Mutating a minibinder against FabZ

The target is FabZ, a 3-hydroxyacyl-[acyl-carrier-protein] dehydratase from Gammaproteobacteria.

Target sequence: MAIELDILKIQALLPHRYPFLLVDKVIACEAGSRLLAIKNVTYSEPFFEGYFPNKPIMSGVLILEAMAQTAGLLGFESAGGKPKDIICYLVGIDKAKFKRPVVPGDQLMIEARFLKHKHNLWLYECQASVDGKFVASAEIRYATVLLNLSKHKKGR

Starting binder sequence: DHIVMQMVKMIAKLVYLLYKSGRDVTEVPILGGKRYVFSPEGDKVVVKRENDDGTYTEVYSYDDSTDQ

Predicted starting complex, target first:
């Protein structure tokens, strides 16, 4: 709950960069349990060039990407930082729900909660809201892959 | 141009993962001044870009093998 992450700390955890890094700030984290993040939705983002030129709307798939990034932040922060010897792949999205449109000027509040881990699969539940009203939810599934680099560093 | 193709790849993966979850989603954004259509076709997501004459050209696809 007391942990906050600014954009520089977020960049240390996630590989995404402009314009694909969607999460602006983490305002709470309980390691291994939940993380609450902010995405400020602006008209200057490249994704608003033209779905609806008279009424720009953040598409549902972009909301899902922001949720996936939020779940990734929970995972890396809970592990004490981004492990150098592990790659995480988004491998599944389940139970997606979309209830309200999101437009420039909105602030998305995105909560990720850890659900379970088995072998190399990590499951999270994500919910997004604007002004306290439900926008969307989904289950996000990651797979981790271990790189051989860690074996050289053990050196015994 | 490079940013546009990175957006195409990201959106295609998300549409594909939704499709695998049982959601048949078509996305039709304008990216880099051109309209793109992302739609499931069989076992993959196909991405087509609108040409100046109003026809469409397939420019990308995403399936289970794409990130392997």
């Amino acid at each position: 709950m007391a942990i906050e992450l600014d954009i520089l700390k977020i960049q240390a955890l996630l590989p995404h960069r402009y314009p694909f890094l969607l999460v602006d700030k983490v305002i709470a984290c309980e390691a291994g349990s939940r993380l609450l993040a902010i995405k400020n939705v602006t008209y200057s983002e490249p994704f608003f060039e033209g779905y609806f030129p008279n009424k720009p709307i953040m598409s549902g798939v972009l909301i899902l990407e922001a949720m996936a990034q939020t779940a990734g932040l929970l995972g890396f922060e809970s592990a004490g930082g981004k492990p150098k010897d592990i790659i995480c792949y988004l491998v599944g999205i389940d139970k997606a729900k979309f209830k309200r449109p999101v437009v420039p000027g909105d602030q998305l509040m995105i909560e990720a909660r850890f659900l379970k881990h088995k072998h190399n699969l990590w499951l999270y539940e994500c919910q997004a809201s604007v002004d306290g009203k439900f926008v969307a939810s989904a289950e996000i599934r990651y797979a981790t892959v271990l790189l051989n680099l860690s074996k050289h560093k053990k050196g015994r | 141009d490079h940013i546009v193709m990175q957006m195409v790849k990201m959106i295609a993966k998300l549409v594909y993962l939704l499709y695998k979850s049982g959601r048949d989603v078509t996305e039709v954004p304008i990216l880099g001044g051109k309209r793109y259509v992302f739609s499931p076709e069989g076992d993959k997501v196909v991405v087509k870009r609108e040409n100046d004459d109003g026809t469409y050209t397939e420019v990308y696809s995403y399936d289970d093998s794409t990130d392997q």

All structures and outcomes here are computed by a structural model, so they are plausible predictions that no experiment has verified.

Round 1 makes L14F, I30V and L31M in the starting design, our first baseline. Predicted affinity falls. On the binder's helix, L14 touches target V61, and the larger F14 also reaches L64, E65, L90 and I93. On the binder's first strand, position 30 trades target E49 and G50 for Y51. More contact need not mean a better fit.

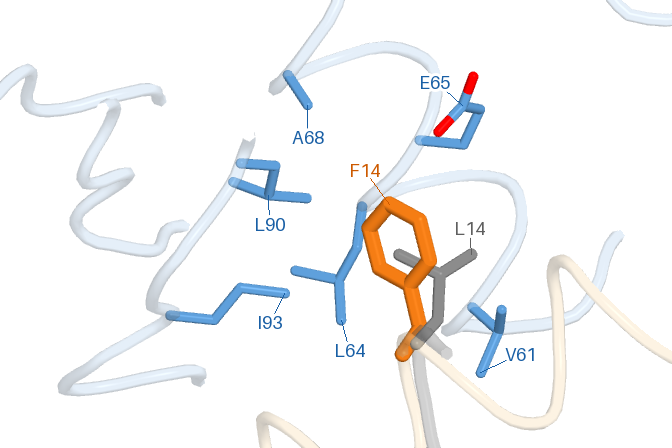
L14F is shown with the old side chain gray, the new one orange, and target residues including V61, E65 and I93 blue. Throughout, dashed lines are the polar contacts of just the one model drawn; some don't hold up in repeat predictions, and the text doesn't count them.

Round 2 tries L18I, S21P and I30V, and is far inferior by the score. Binder I18 keeps target L64 and adds I93, but binder V30 loses target E49, and binder R23 lets go of target A96. Proline lacks a backbone NH, so P21 may distort the helix end and the loop carrying R23.

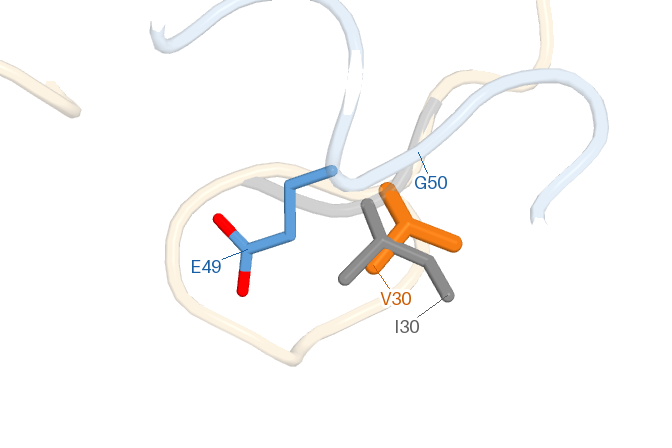
I30V appears beside target E49 and G50.

Round 3 combines L14R, I30P and T55S, with a strongly negative predicted effect. Binder R14 forms a salt bridge with target E65 but gives up leucine's contact with V61. Burying a charge may cost more than the bridge repays, and proline may also disturb the binder's strand.

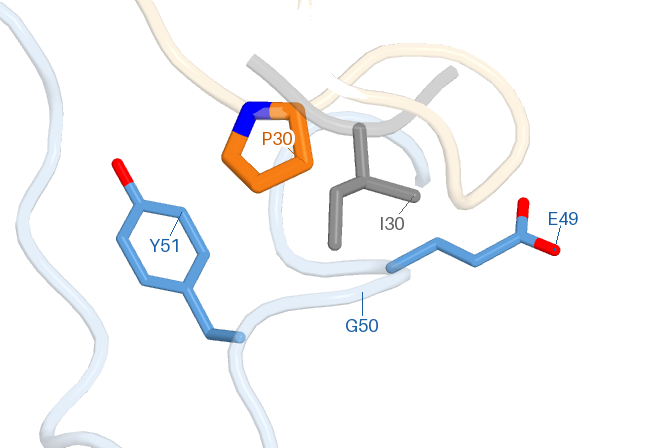
I30P is drawn with target E49, G50 and Y51.

With K13I and S21K in round 4, predicted affinity falls sharply. On the binder helix, K13 rests against target L90 and hydrogen-bonds to its backbone; isoleucine does neither. Binder K21 gains a salt bridge to target D94 but also sits near target R141, whose like charge may offset the benefit.

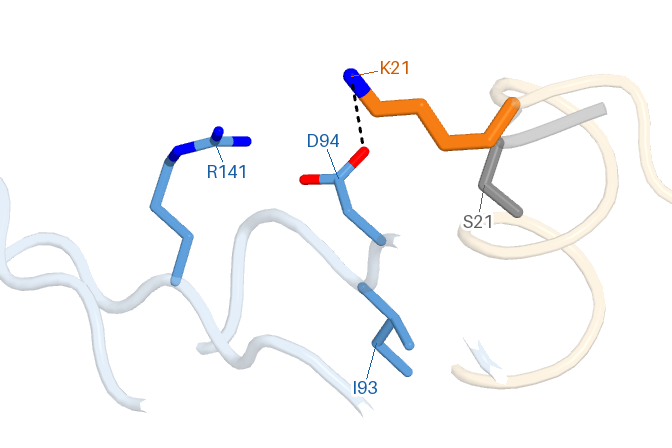
S21K is shown with target I93, D94 and R141.

Round 5 brings M7L, I11A and L31I, and the result is far inferior by the score. Binder M7 lies against target F20, P46 and F47, whereas the shorter, branched leucine misses P46. Binder position 11 still only grazes target V61, and position 31 loses its faint touch on target E49. Small packing losses may be adding up.

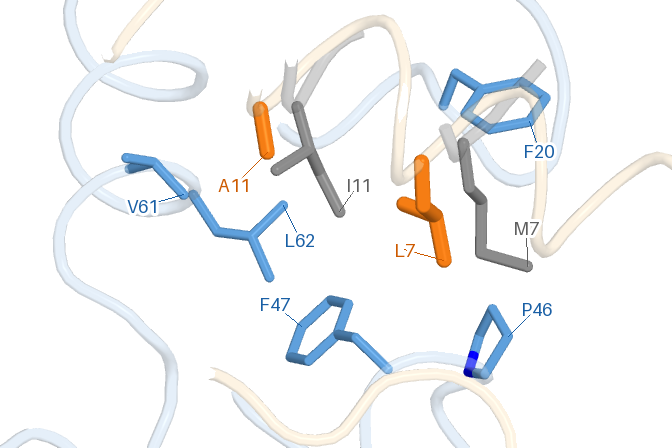
M7L and I11A appear with target F20, P46, F47, V61 and L62.

In round 6, M10H and R23L have a large negative predicted effect. Binder H10 hydrogen-bonds to target E65 and exchanges F47 for F20. In the binder's loop, leucine's side chain cannot replace the hydrogen bond from R23 to the backbone of target A96, a plausible source of the loss.

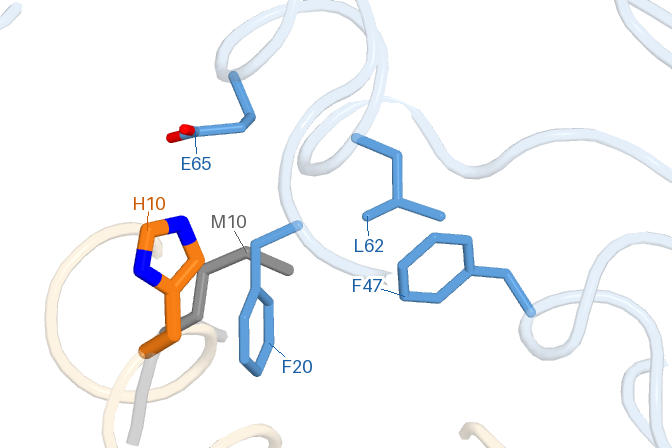
M10H is drawn among target F20, F47, L62 and E65.

Round 7 tests L14A, I30V and R35K. Predicted affinity falls steeply. Binder V30 retains target E49 and G50, and binder position 35 makes no lasting contact either way. Suspicion therefore rests on binder A14, which only brushes target V61 and may leave a hollow where leucine sat.

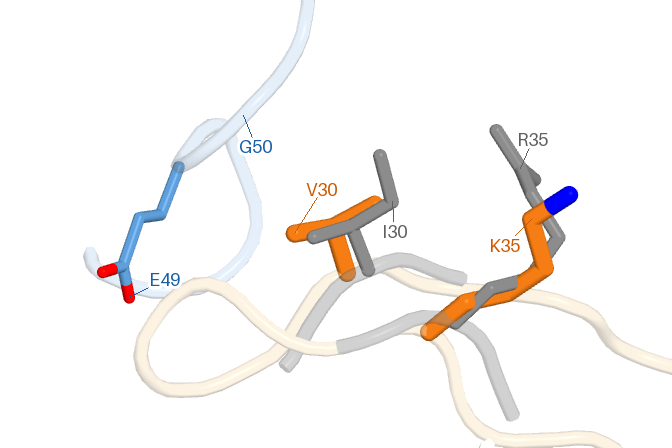
I30V and R35K are shown with target E49 and G50.

Round 8 makes P40A, T55S and D64E, and the predicted effect is neutral. None of these binder positions holds a contact with the target before or after. The starting design remains the baseline.

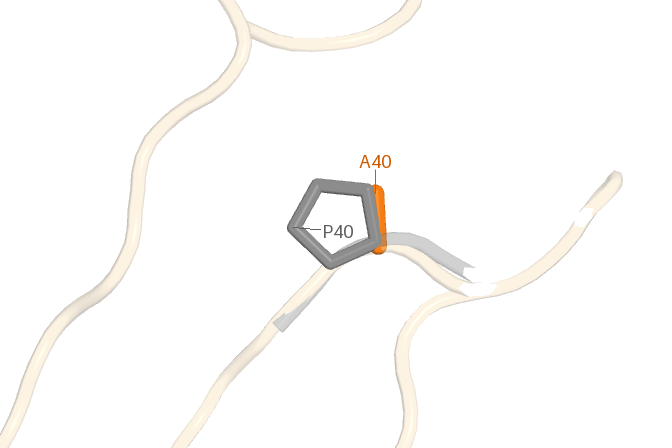
P40A is shown with no target residue near enough to draw.

Round 9 pairs L17S with R35Q and is far inferior by the score. In the baseline, the binder helix lays L17 across the target strand from L90 to I93. Small, polar serine probably cannot cover that surface, though the model finds no reliable placement for this variant, leaving its contacts unknown.

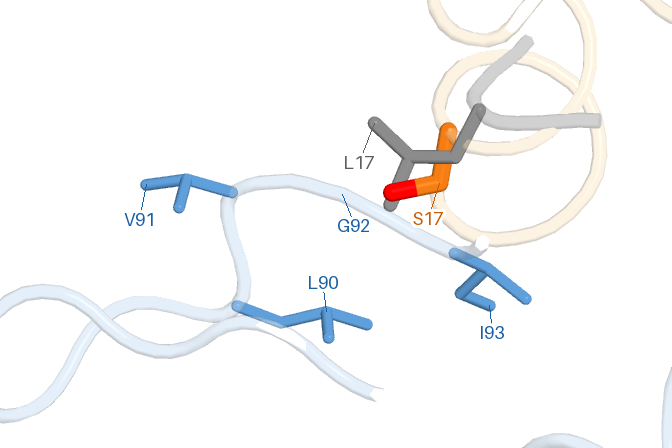
L17S appears with target L90, V91, G92 and I93.

Round 10 introduces M7R and Y16F. Predicted affinity rises, and both mutations enter the baseline. Binder R7 keeps target F20 but drops P46 and F47, while binder position 16 stays out of steady contact. Elsewhere, binder I3 gains target F20 and binder L14 gains target E65. These mixed changes do not clearly explain the gain.

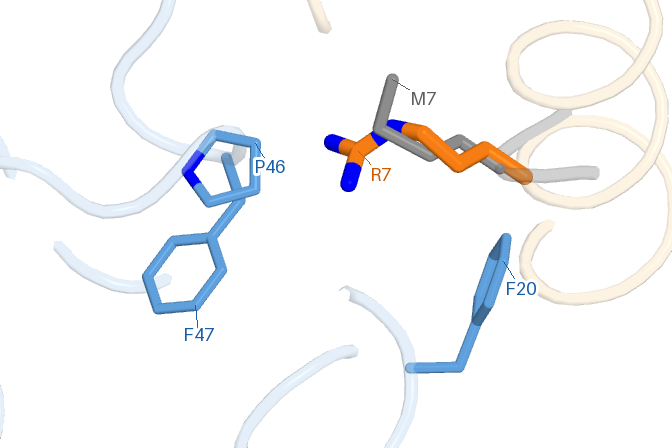
M7R is drawn with target F20, P46 and F47.

For L18K and D67Y in round 11, the predicted effect is strongly negative. Binder L18 normally rests on target L64, while binder D67 has no stable partner on the target. The new complex is too uncertain to inspect, but putting a charge on a hydrophobic patch is the likelier problem.

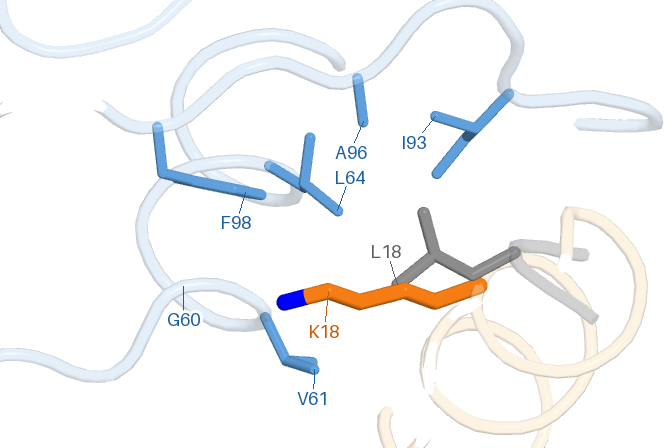
L18K is shown among target residues including V61, L64, I93 and F98.

Round 12 tries R23Q, S39A and Y62Q, leaving predicted affinity about level and the baseline unchanged. Like arginine, binder Q23 hydrogen-bonds to the backbone of target A96, suggesting that this site needs a donor more than a charge. The other two positions form no lasting target contacts.

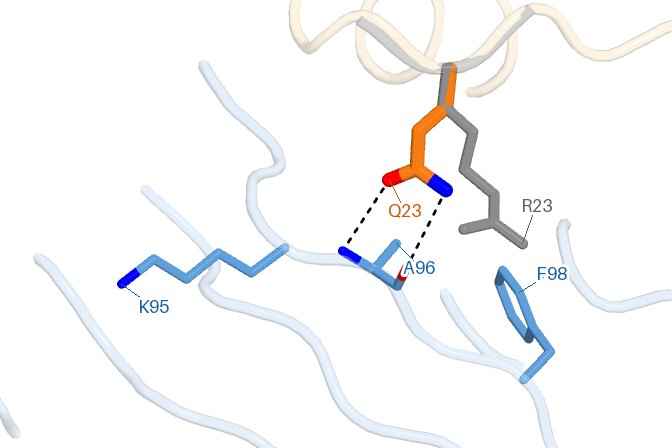
R23Q appears beside target K95, A96 and F98.

Round 13 applies R7M and S39T, and is inferior by the score. Methionine recovers target P46 and F47, yet binder I3, L14 and E27 lose contacts with target F20, E65 and S59, respectively. Since binder F16 is still present, this points to arginine as useful in round 10, although S39T prevents a clean test.

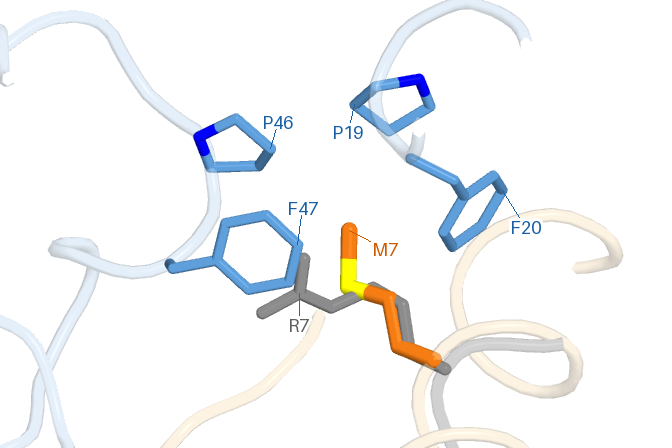
R7M is drawn with target P19, F20, P46 and F47.

In round 14, E27K and L31A make predicted affinity fall a long way. On the binder's first strand, E27 hydrogen-bonds to target S59 and leans on V61; lysine keeps neither contact. Binder I30 also leaves target E49 and G50, suggesting that the strand as a whole shifts.

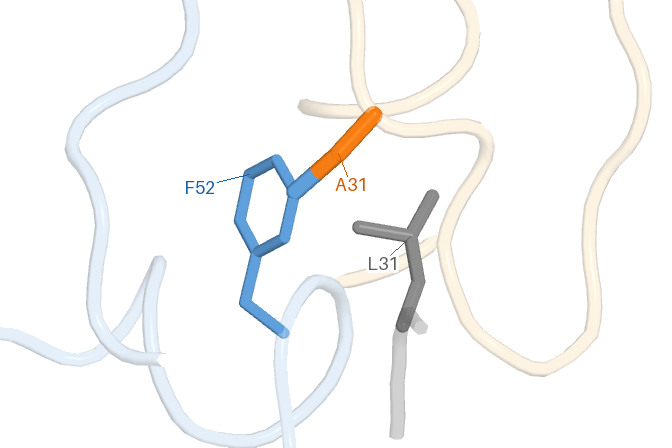
L31A is shown near target F52, with the old binder overlaid on the new pose.

Round 15 combines R23Q, P29F and E50Q. The predicted effect is positive, and all three join the baseline. Binder P29 has no steady contact in the preceding baseline, whereas phenylalanine reaches target S59, V61 and L62, a largely nonpolar patch suited to an aromatic ring. Binder Q23 keeps the bond to target A96, and binder Q50 is off the interface, so P29F is the likeliest contributor, though it is not tested alone.

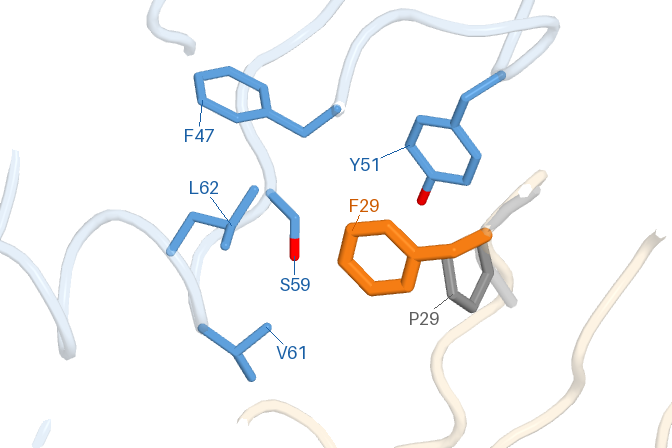
P29F appears among target F47, Y51, S59, V61 and L62.

Round 16 makes L17S, F29V and G33H, and predicted affinity falls heavily. No dependable arrangement of the complex emerges. Shrinking binder L17 and F29 presumably weakens packing on both the target's L90 strand and its V61 patch, echoing round 9.

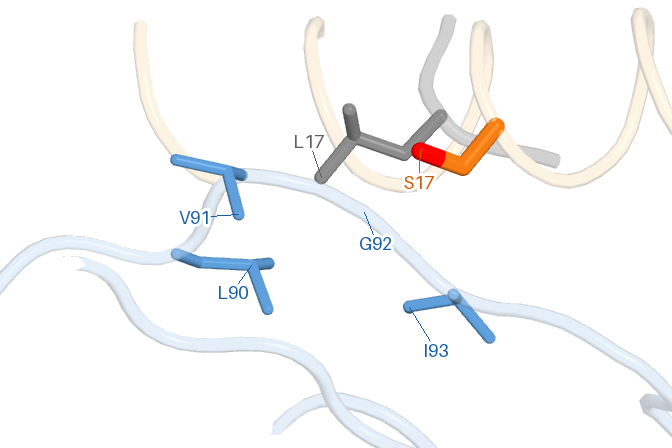
L17S is drawn with target residues L90 to I93.

With E27Q and G33H, round 17 is inferior by the score. Binder Q27 preserves the contacts with target S59 and V61, and binder H33 adds a hydrogen bond to target E49. However, binder F29 loses target V61, and binder R7 loses a hydrogen bond that it makes in this baseline to the backbone of target P19. These indirect losses may outweigh the new bond.

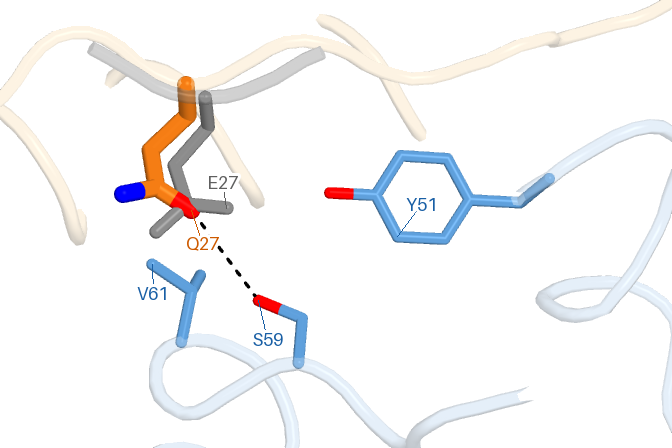
E27Q is shown with target Y51, S59 and V61.

Round 18 tests M10Y and I30H, with a negative predicted effect. Binder Y10 adds a hydrogen bond to target E65, and binder H30 keeps target E49 and G50. Yet binder R7 loses target P19 and P46, perhaps displaced by the bulky tyrosine one helical turn away.

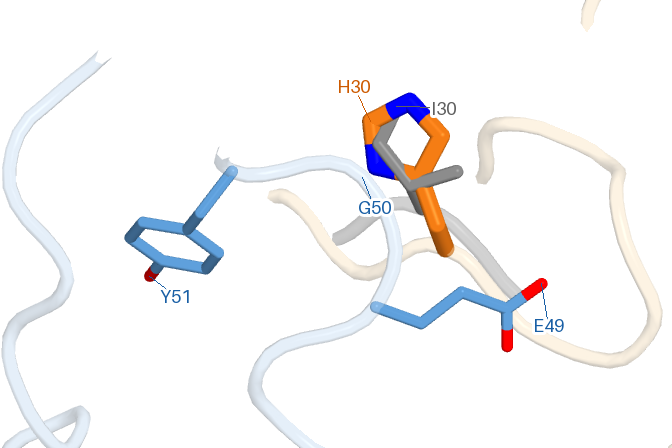
I30H appears beside target E49, G50 and Y51.

The best design comes from round 15 and carries M7R, Y16F, R23Q, P29F and E50Q. It is far superior to the start by the score, and its interface is modelled with confidence.

Final binder sequence: DHIVMQRVKMIAKLVFLLYKSGQDVTEVFILGGKRYVFSPEGDKVVVKRQNDDGTYTEVYSYDDSTDQ

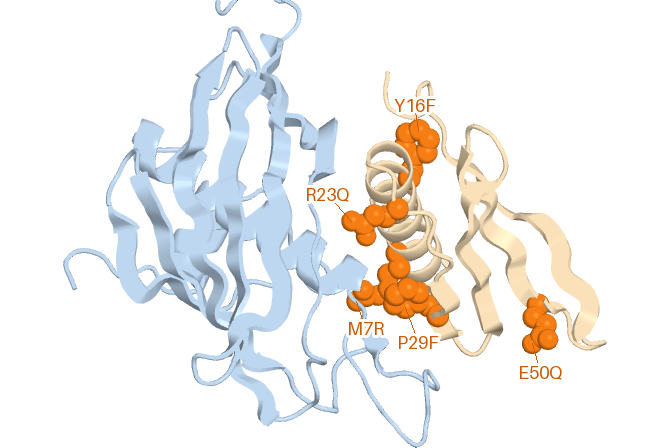
The final complex has the target in pale blue and the binder in pale orange, with side chains that differ from the start as orange spheres.

Against this target, the predictions favor a binder helix with leucines at 14, 17 and 18, covering target V61, the L90 to I93 strand and L64. Along that helix, they favor R7 at target P19, F20 and P46, M10 against target E65, and K13 bonding to the backbone of target L90. Beyond it, they favor a hydrogen-bond donor at binder position 23 for target A96, glutamate at 27 for target S59, and phenylalanine at 29 for target V61 and L62. Binder I30 and the backbone of G32 and G33 hold the target loop around E49.

Because mutations come in groups, these preferences are inferences. The predictions disfavor shrinking or charging the central leucines, putting proline at binder positions 21 or 30, and removing hydrogen bonds to the target backbone. They also caution against chasing extra salt bridges or hydrogen bonds at the expense of contacts already in place.